# Reading a minibinder's interface with a VOC family protein

The starting design is a 73-residue minibinder against a VOC family protein from Mycobacteriaceae. Its first helix lies across a target helix and loop, while its first strand pairs with a target strand.

Target: MTAHSILEVTLFVRDVDVSAAFYRALGVGLFSVDEPSHPHHFDGAVGNTILQLFPSLGAAGTRLQLGFRVTNIADVTVRLDELGAQYALPGPMRLRTRDPDGNQVHLSQVRDDNRNQEESGHGRVHSRGTPAVDRIMQTRSRPQ

Starting design: MSEADRRDIRELRRAAFALLRLAPGIEVTINEDGSVQAPDAFYPGFNPEMRALVLRIRRVSRRIRRRRAAAAQ

Structure prediction before any mutation:
């Protein structure tokens, strides 16, 4: 028995609304949740993982680095510019930034060839959402 | 953010991506105040097109920073 995936990640942040705007700029579809038994927070899907943003109850000292695959780095830069956020482009398909609490955030753009290998109808013998294992096997069997 | 800032930031972004496509081993940083970190225009191995892009990036960054400084008075 081994771990299969990360089901859920919860970030405890200074301001859930500010953090939600930041992660929405990365392309995360966050929804506000206001339930009587929980403080105001946000939930959103990142692929098969749930990202949650909860208010911090104390001084946050944890330093994280999160990596996201995104469909278009240039689109993210447009949204980060609107927020006035700082970012570095260590290439045309990569971006480094920090979230409002100082956590490191690294982005990599999904290539069209990777999308074609995993989800292309032309040569696809795999269903949508095919596990990364199948993609890796295809890549190793046919050097591109 | 002003409309002039939006136009200038769009120009800055476009020039940065054009430079990165031509020289994918470099890094460009865009700061909150509109300043930019990028290689010098005469970085070894830059051709005239790359050089022109760096100079454009610098010029647009200065324009953004001057406008924002004036607005903060």
């Amino acid at each position: 028995m081994t771990a299969h995936s990360i089901l859920e990640v919860t970030l405890f942040v200074r301001d859930v609304d500010v953090s939600a705007a930041f992660y929405r700029a990365l392309g995360v579809g966050l929804f506000s949740v206001d339930e009587p038994s929980h403080p105001h927070h946000f939930d959103g899907a990142v692929g098969n993982t749930i990202l949650q943003l909860f208010p911090s109850l104390g001084a946050a000292g944890t330093r994280l680095q999160l990596g996201f695959r995104v469909t278009n780095i240039a689109d993210v830069t447009v949204r980060l510019d609107e927020l006035g956020a700082q970012y570095a482009l260590p290439g045309p398909m990569r971006l480094r930034t920090r979230d409002p609490d100082g956590n490191q955030v690294h982005l990599s753009q999904v290539r069209d060839d990777n999308r074609n290998q995993e989800e292309s109808g032309h040569g696809r013998v795999h269903s949508r959402g095919t596990p990364a294992v199948d993609r890796i096997m295809q890549t190793r069997s046919r050097p591109q | 953010m002003s409309e002039a800032d939006r136009r200038d930031i769009r120009e800055l972004r476009r020039a940065a991506f054009a430079l990165l496509r031509l020289a994918p081993g470099i890094e460009v940083t865009i700061n909150e105040d509109g300043s930019v970190q990028a290689p010098d225009a005469f970085y070894p191995g830059f051709n005239p097109e790359m050089r022109a892009l760096v100079l454009r990036i610098r010029r647009v960054s200065r324009r953004i920073r001057r406008r924002r400084a004036a607005a903060a008075q």

All structures and binding effects here come from computation, not measurement. Each mutant is made from the reference, the best design so far, and its changes are kept only if it becomes the new reference. Residues belong to the binder unless marked as the target's.

## Mutant 1

Problem: Is Glu27→Leu/Glu32→Leu a stronger or weaker binder than the starting reference?

Solution: Far weaker, by prediction. Leucine cannot keep loop residue Glu27's salt bridge to target Arg96, and Glu32 lay against target Ala85 and Gln86. No reliable pose emerges, so either change could be responsible.

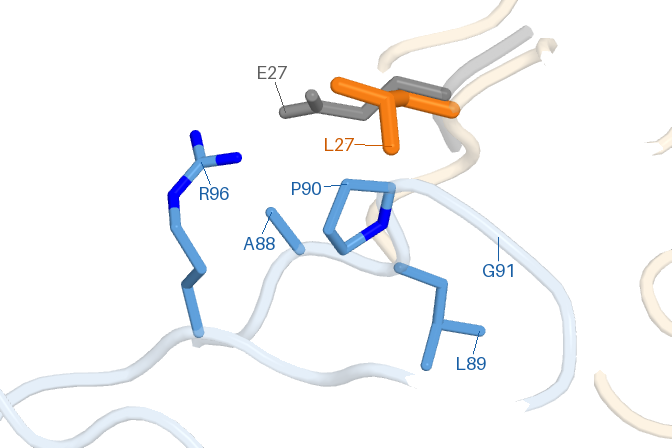
Glu27→Leu overlaid on the reference pose near target Ala88 and Arg96, with the old side chain gray, the new orange and target residues blue. Dashes in these pictures mark polar contacts in a single prediction; a bond that most other predictions lack is treated as absent in the text.

## Mutant 2

Problem: Does Ile9→Glu/Leu20→Tyr retain less affinity than the reference?

Solution: Yes, far less is predicted. On the helix, Ile9 touched target Asp81, which glutamate may repel. Tyrosine may also crowd Leu20's place against target Leu89, Gly91 and Pro92.

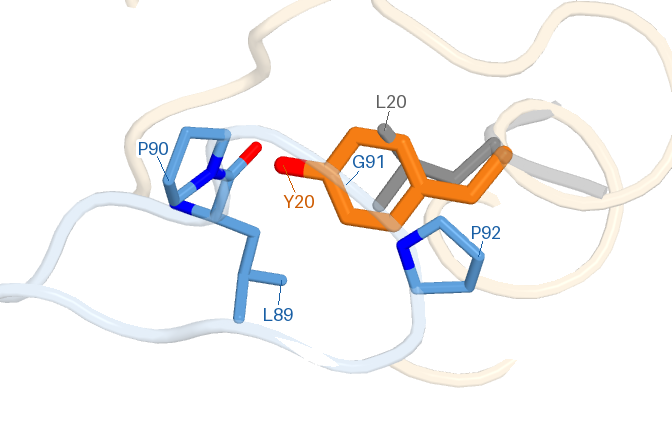
Leu20→Tyr overlaid near target Leu89, Gly91 and Pro92.

## Mutant 3

Problem: If built, would Met1→His/Ile30→Leu beat the reference?

Solution: Probably not; it is expected to fall far short. Met1 touched target Glu82, while strand residue Ile30 met target Tyr87 through packing and a backbone hydrogen bond. Leucine's different branching might disturb that pairing.

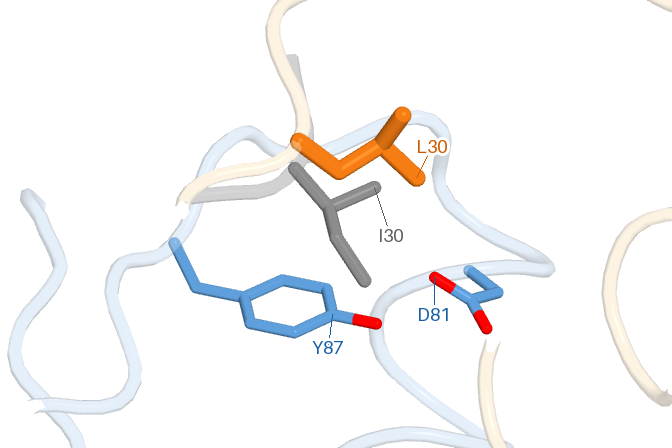
Ile30→Leu overlaid near target Asp81 and Tyr87.

## Mutant 4

Problem: Is Ile30→Tyr/Glu32→Trp stronger or weaker than the reference?

Solution: Much weaker, as modelled. Two bulky rings replace residues lying along target Ala85, Gln86 and Tyr87. Crowding is plausible, though no dependable structure confirms it.

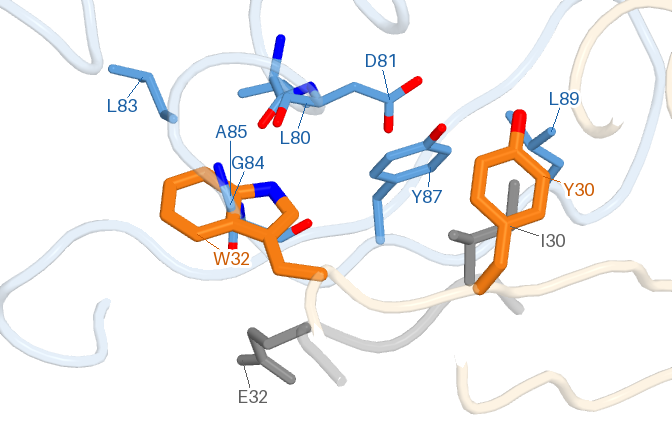
Ile30→Tyr/Glu32→Trp overlaid near target Asp81, Ala85 and Tyr87.

## Mutant 5

Problem: Does Glu27→Gln/Asn31→Ala retain less affinity than the reference?

Solution: Yes, computed affinity drops sharply. Asn31 only grazed target Gln86, so suspicion falls on glutamine, which keeps Glu27's shape but lacks the charge that paired with target Arg96.

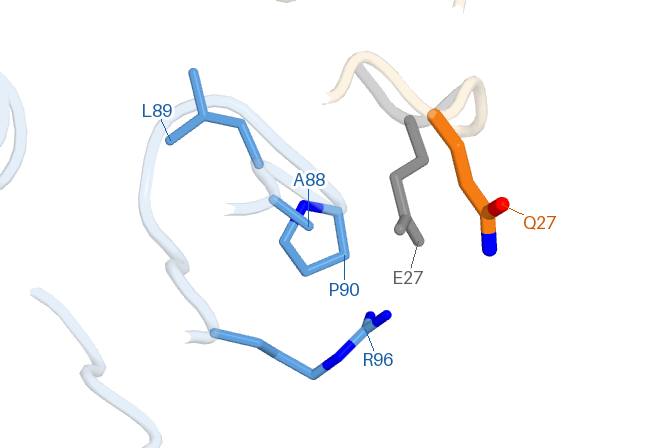
Glu27→Gln overlaid near target Pro90 and Arg96.

## Mutant 6

Problem: Would Met1→Tyr/Arg6→Leu outperform the reference if made?

Solution: Probably not; predicted binding is far poorer. Both original residues met target Glu82, with Arg6 forming a salt bridge from the helix. Leucine cannot replace that bridge, which may explain the loss.

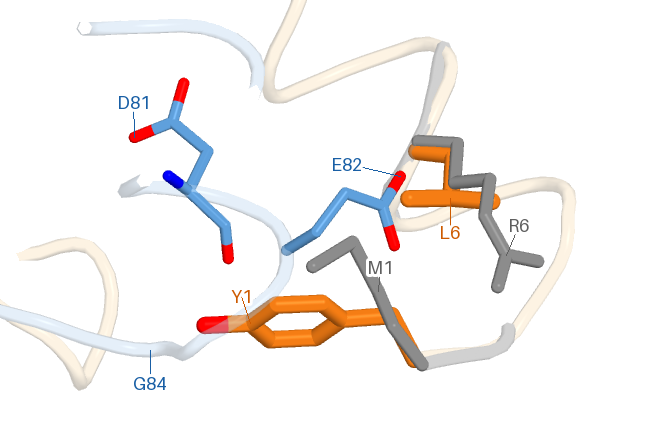
Met1→Tyr/Arg6→Leu overlaid near target Asp81 and Glu82.

## Mutant 7

Problem: Does Glu27→Arg/Ile30→Met bind more strongly or weakly than the reference?

Solution: Far more weakly, in the prediction. Reversing Glu27's charge probably turns attraction to target Arg96 into repulsion. Methionine's own effect beside target Tyr87 cannot be separated here.

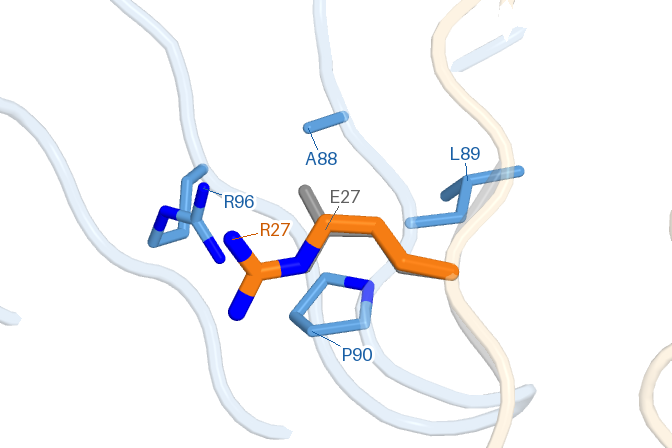
Glu27→Arg overlaid near target Ala88 and Arg96.

## Mutant 8

Problem: Does Arg13→His/Phe17→Ile hold less affinity than the reference?

Solution: Yes, much less is expected. From the helix, Arg13 bridged to target Asp81, and Phe17 covered target Ile73, Ala74, Thr77, Leu89 and Pro92. The shorter replacements may fail to reach these partners.

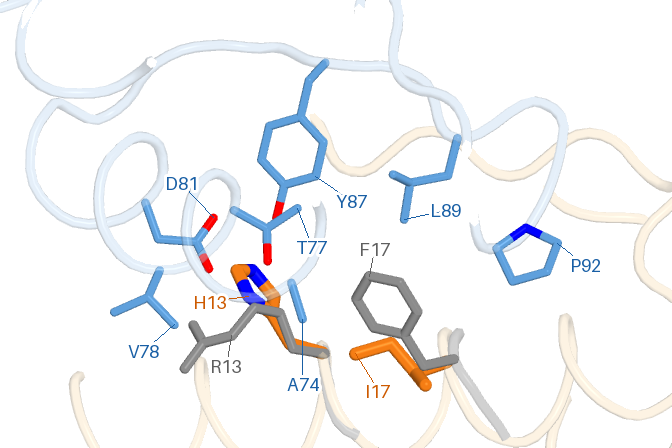
Arg13→His/Phe17→Ile overlaid near target Thr77, Asp81 and Leu89.

## Mutant 9

Problem: Assuming Arg6→His/Thr29→Val were built, would it beat the reference?

Solution: Probably not; it is computed to trail badly. Short, mostly neutral histidine likely forfeits the salt bridge to target Glu82. Valine removes a hydroxyl from the strand beside target Gln86 and Ala88.

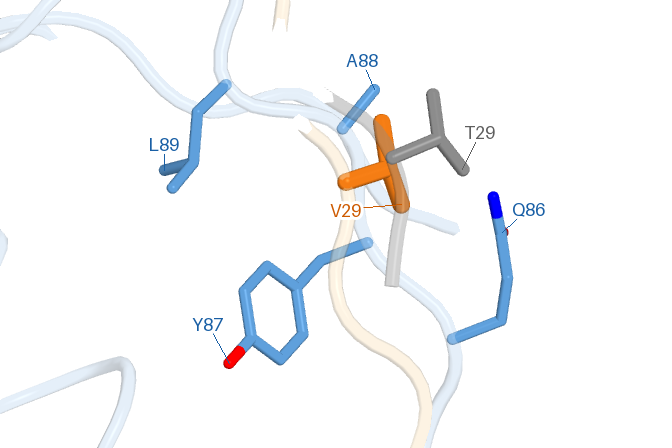
Thr29→Val overlaid near target Gln86 and Ala88.

## Mutant 10

Problem: Is Arg13→Lys/Phe17→Leu stronger or weaker than the reference?

Solution: Neither; it is predicted to be about level, so the reference stays. The binder sits differently, however. Lys13 bridges to target Glu35 and Asp43 instead of Asp81, and Leu17 meets target Phe31, Gly44, Ala45 and Ile50. The tie therefore does not show that the original site tolerates these changes.

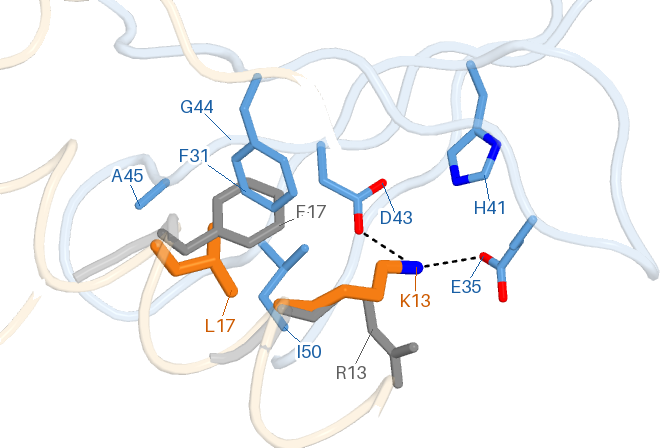
Arg13→Lys/Phe17→Leu near target Phe31, Glu35 and Asp43, with the old binder laid onto the new pose.

## Mutant 11

Problem: Does Glu27→Asp/Ile30→Leu retain less affinity than the reference?

Solution: Yes, far less, as modelled. Aspartate keeps the charge but may not reach target Arg96, and leucine again alters the shape presented to target Tyr87.

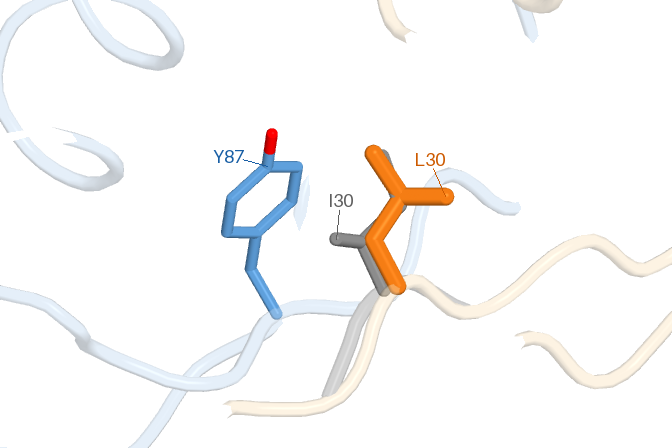
Ile30→Leu overlaid near target Tyr87.

## Mutant 12

Problem: Would Arg6→Leu/Glu27→Asn, once built, beat the reference?

Solution: Probably not; expected binding is much weaker. The likely cause is that neutral side chains give up the salt bridges to both target Glu82 and Arg96.

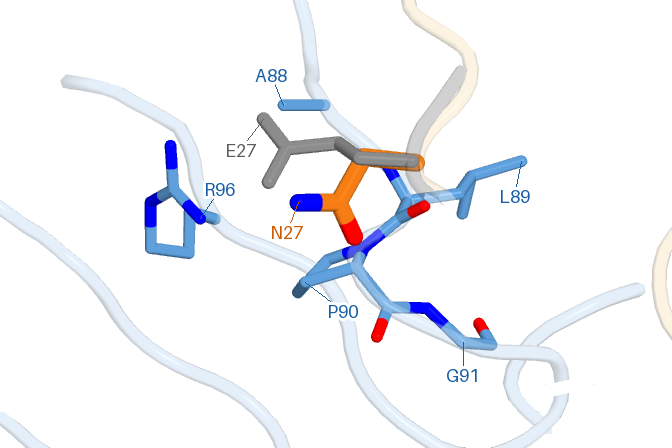
Glu27→Asn overlaid near target Pro90 and Arg96.

## Mutant 13

Problem: Is Leu20→Val/Ile30→Met a stronger or weaker binder than the reference?

Solution: Far stronger, by prediction, and it becomes the reference. Val20 keeps target Gly91 and Pro92 but loses target Leu89, while Met30 preserves the packing and backbone bond with target Tyr87. Asn31 gains a hydrogen bond to target Gln86, and Met1 leaves target Glu82. Flexible methionine may help the strands settle together, though neither change is tested alone.

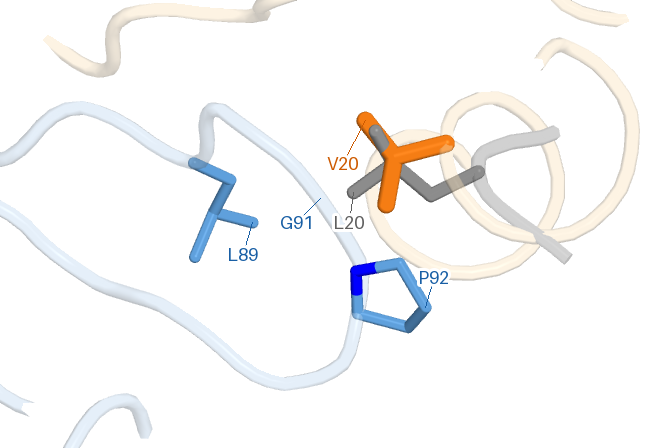
Leu20→Val beside target Leu89, Gly91 and Pro92.

## Mutant 14

Problem: Does Val20→Thr/Arg21→Gln keep less affinity than the reference?

Solution: Yes, much less is predicted. Both helix residues rested on target Pro92. Threonine's hydroxyl may suit this nonpolar spot poorly, and glutamine offers a shorter chain for packing.

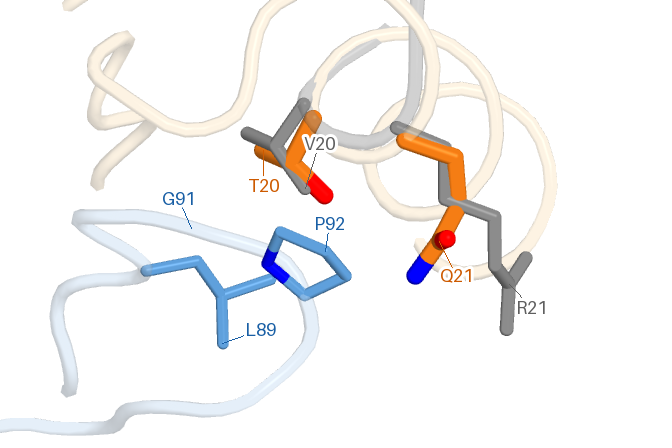
Val20→Thr/Arg21→Gln overlaid near target Gly91 and Pro92.

## Mutant 15

Problem: If made, would Val20→Ala/Glu32→Lys beat the reference?

Solution: Probably not; modelled binding falls far short. Ala20 loses target Pro92, and Lys32 trades target Ala85 and Gln86 for Gly84. Glu27 also slips off target Leu89. A new backbone hydrogen bond from Gly25 to target Pro90 apparently cannot offset the thinner packing.

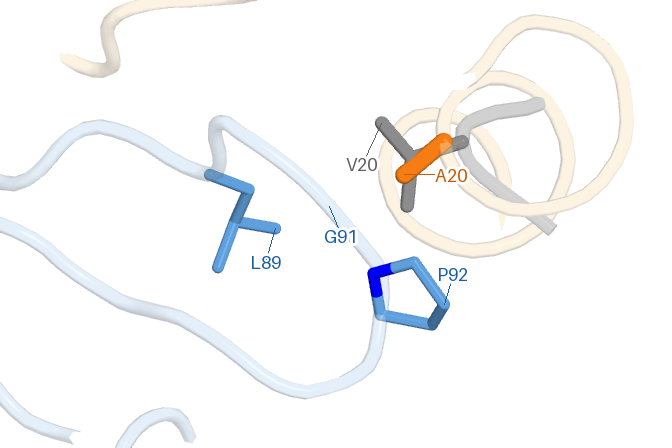
Val20→Ala beside target Leu89, Gly91 and Pro92.

## Mutant 16

Problem: Is Val28→Ile/Met30→Tyr stronger or weaker than the reference?

Solution: Far weaker, as computed. Val28 and Met30 made backbone hydrogen bonds to target Leu89 and Tyr87, respectively. Bulkier side chains might push the strands apart, but the mutant cannot be placed reliably.

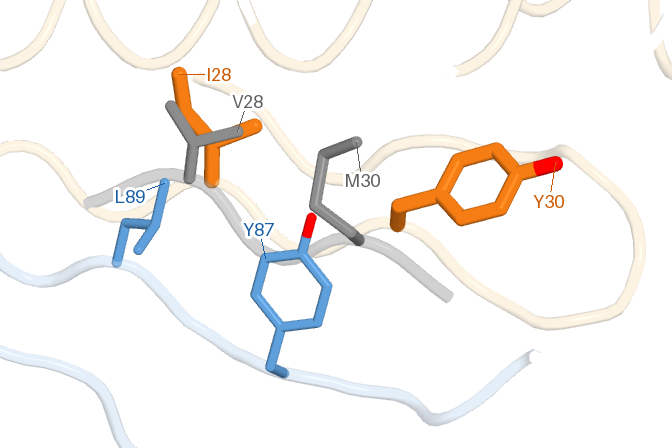
Val28→Ile/Met30→Tyr overlaid near target Tyr87 and Leu89.

## Mutant 17

Problem: Does Val20→Leu/Glu32→His retain less affinity than the reference?

Solution: No, it is predicted to hold more and becomes the reference. Leu20 regains target Leu89, and Met1 returns to target Glu82. His32 only brushes target Gly84 and Gln86, and Thr29 loses the latter, so leucine's fuller hydrophobic packing seems the likelier contributor.

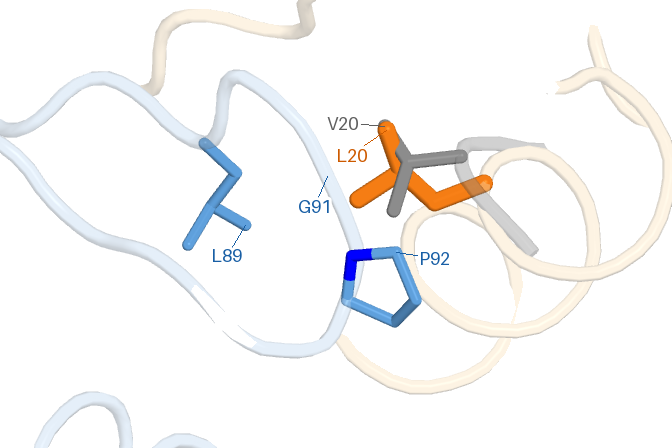
Val20→Leu beside target Leu89, Gly91 and Pro92.

## Mutant 18

Problem: Assuming Ile9→Phe/His32→Pro were built, would it beat the reference?

Solution: Most likely, yes; computed binding improves, and both changes are kept. Phe9 touches target Asp81 as isoleucine did, while Pro32 settles against target Gly84, Ala85 and Gln86. Thr29 exchanges target Ala88 for Gln86. Proline may steady the loop, although phenylalanine could also contribute.

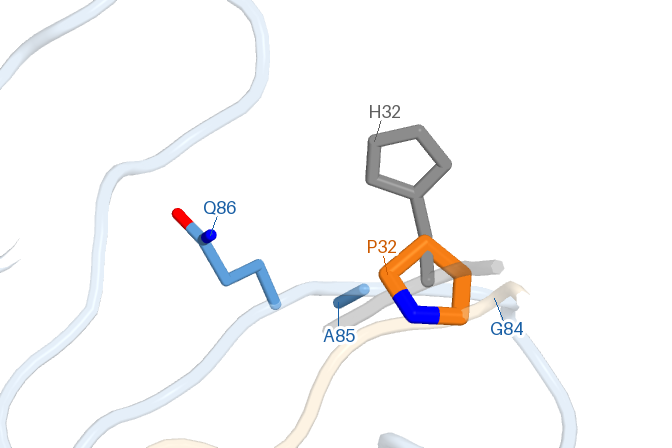
His32→Pro near target Gly84, Ala85 and Gln86, with the old binder laid onto the new pose.

## Mutant 19

Problem: Is Arg13→Phe/Ile26→Met stronger or weaker than the reference?

Solution: Much weaker, by prediction. The binder shifts: Phe13 meets target Val33, and Phe17 loses target Ile73, Ala74 and Thr77. Loop position 26 goes from marginal contact to none that persists. Losing Arg13's salt bridge to target Asp81 plausibly unseats the helix.

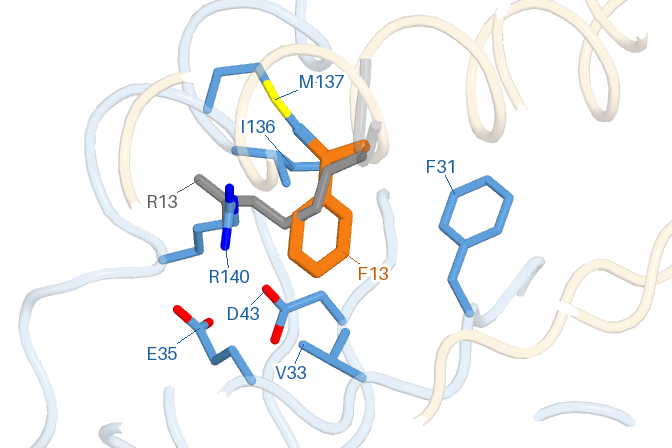
Arg13→Phe near target Phe31, Val33 and Glu35, with the old binder laid onto the new pose.

## What the target wants

The best design is mutant 18, carrying Ile9→Phe/Ile30→Met/Glu32→Pro relative to the start and predicted to bind far better.

Final design: MSEADRRDFRELRRAAFALLRLAPGIEVTMNPDGSVQAPDAFYPGFNPEMRALVLRIRRVSRRIRRRRAAAAQ

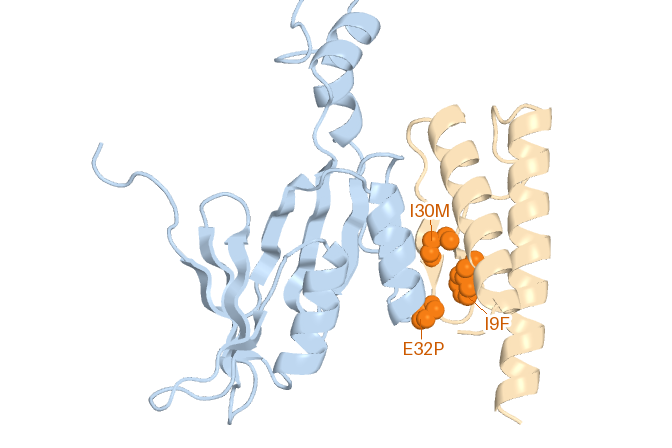
The final complex, with the target pale blue, the binder pale orange and side chains that differ from the start as orange spheres.

The predictions favor long, charged side chains pairing Arg6 with target Glu82, Arg13 with target Asp81 and Glu27 with target Arg96. They also favor aromatic Phe17 and aliphatic Leu20 over the patch around target Leu89 and Pro92, with nonpolar Phe9 further along the helix. On the strand, they favor backbone pairing through Val28 and flexible Met30, followed by hydrogen-bonding Asn31 and compact Pro32.

Because changes came in pairs, individual preferences remain inferences. With that caution, the predictions argue against neutralizing or shortening the salt-bridging residues, reversing the charge at 27, placing an acid at 9, using leucine or tyrosine at 30, or making position 20 tiny, polar or aromatic.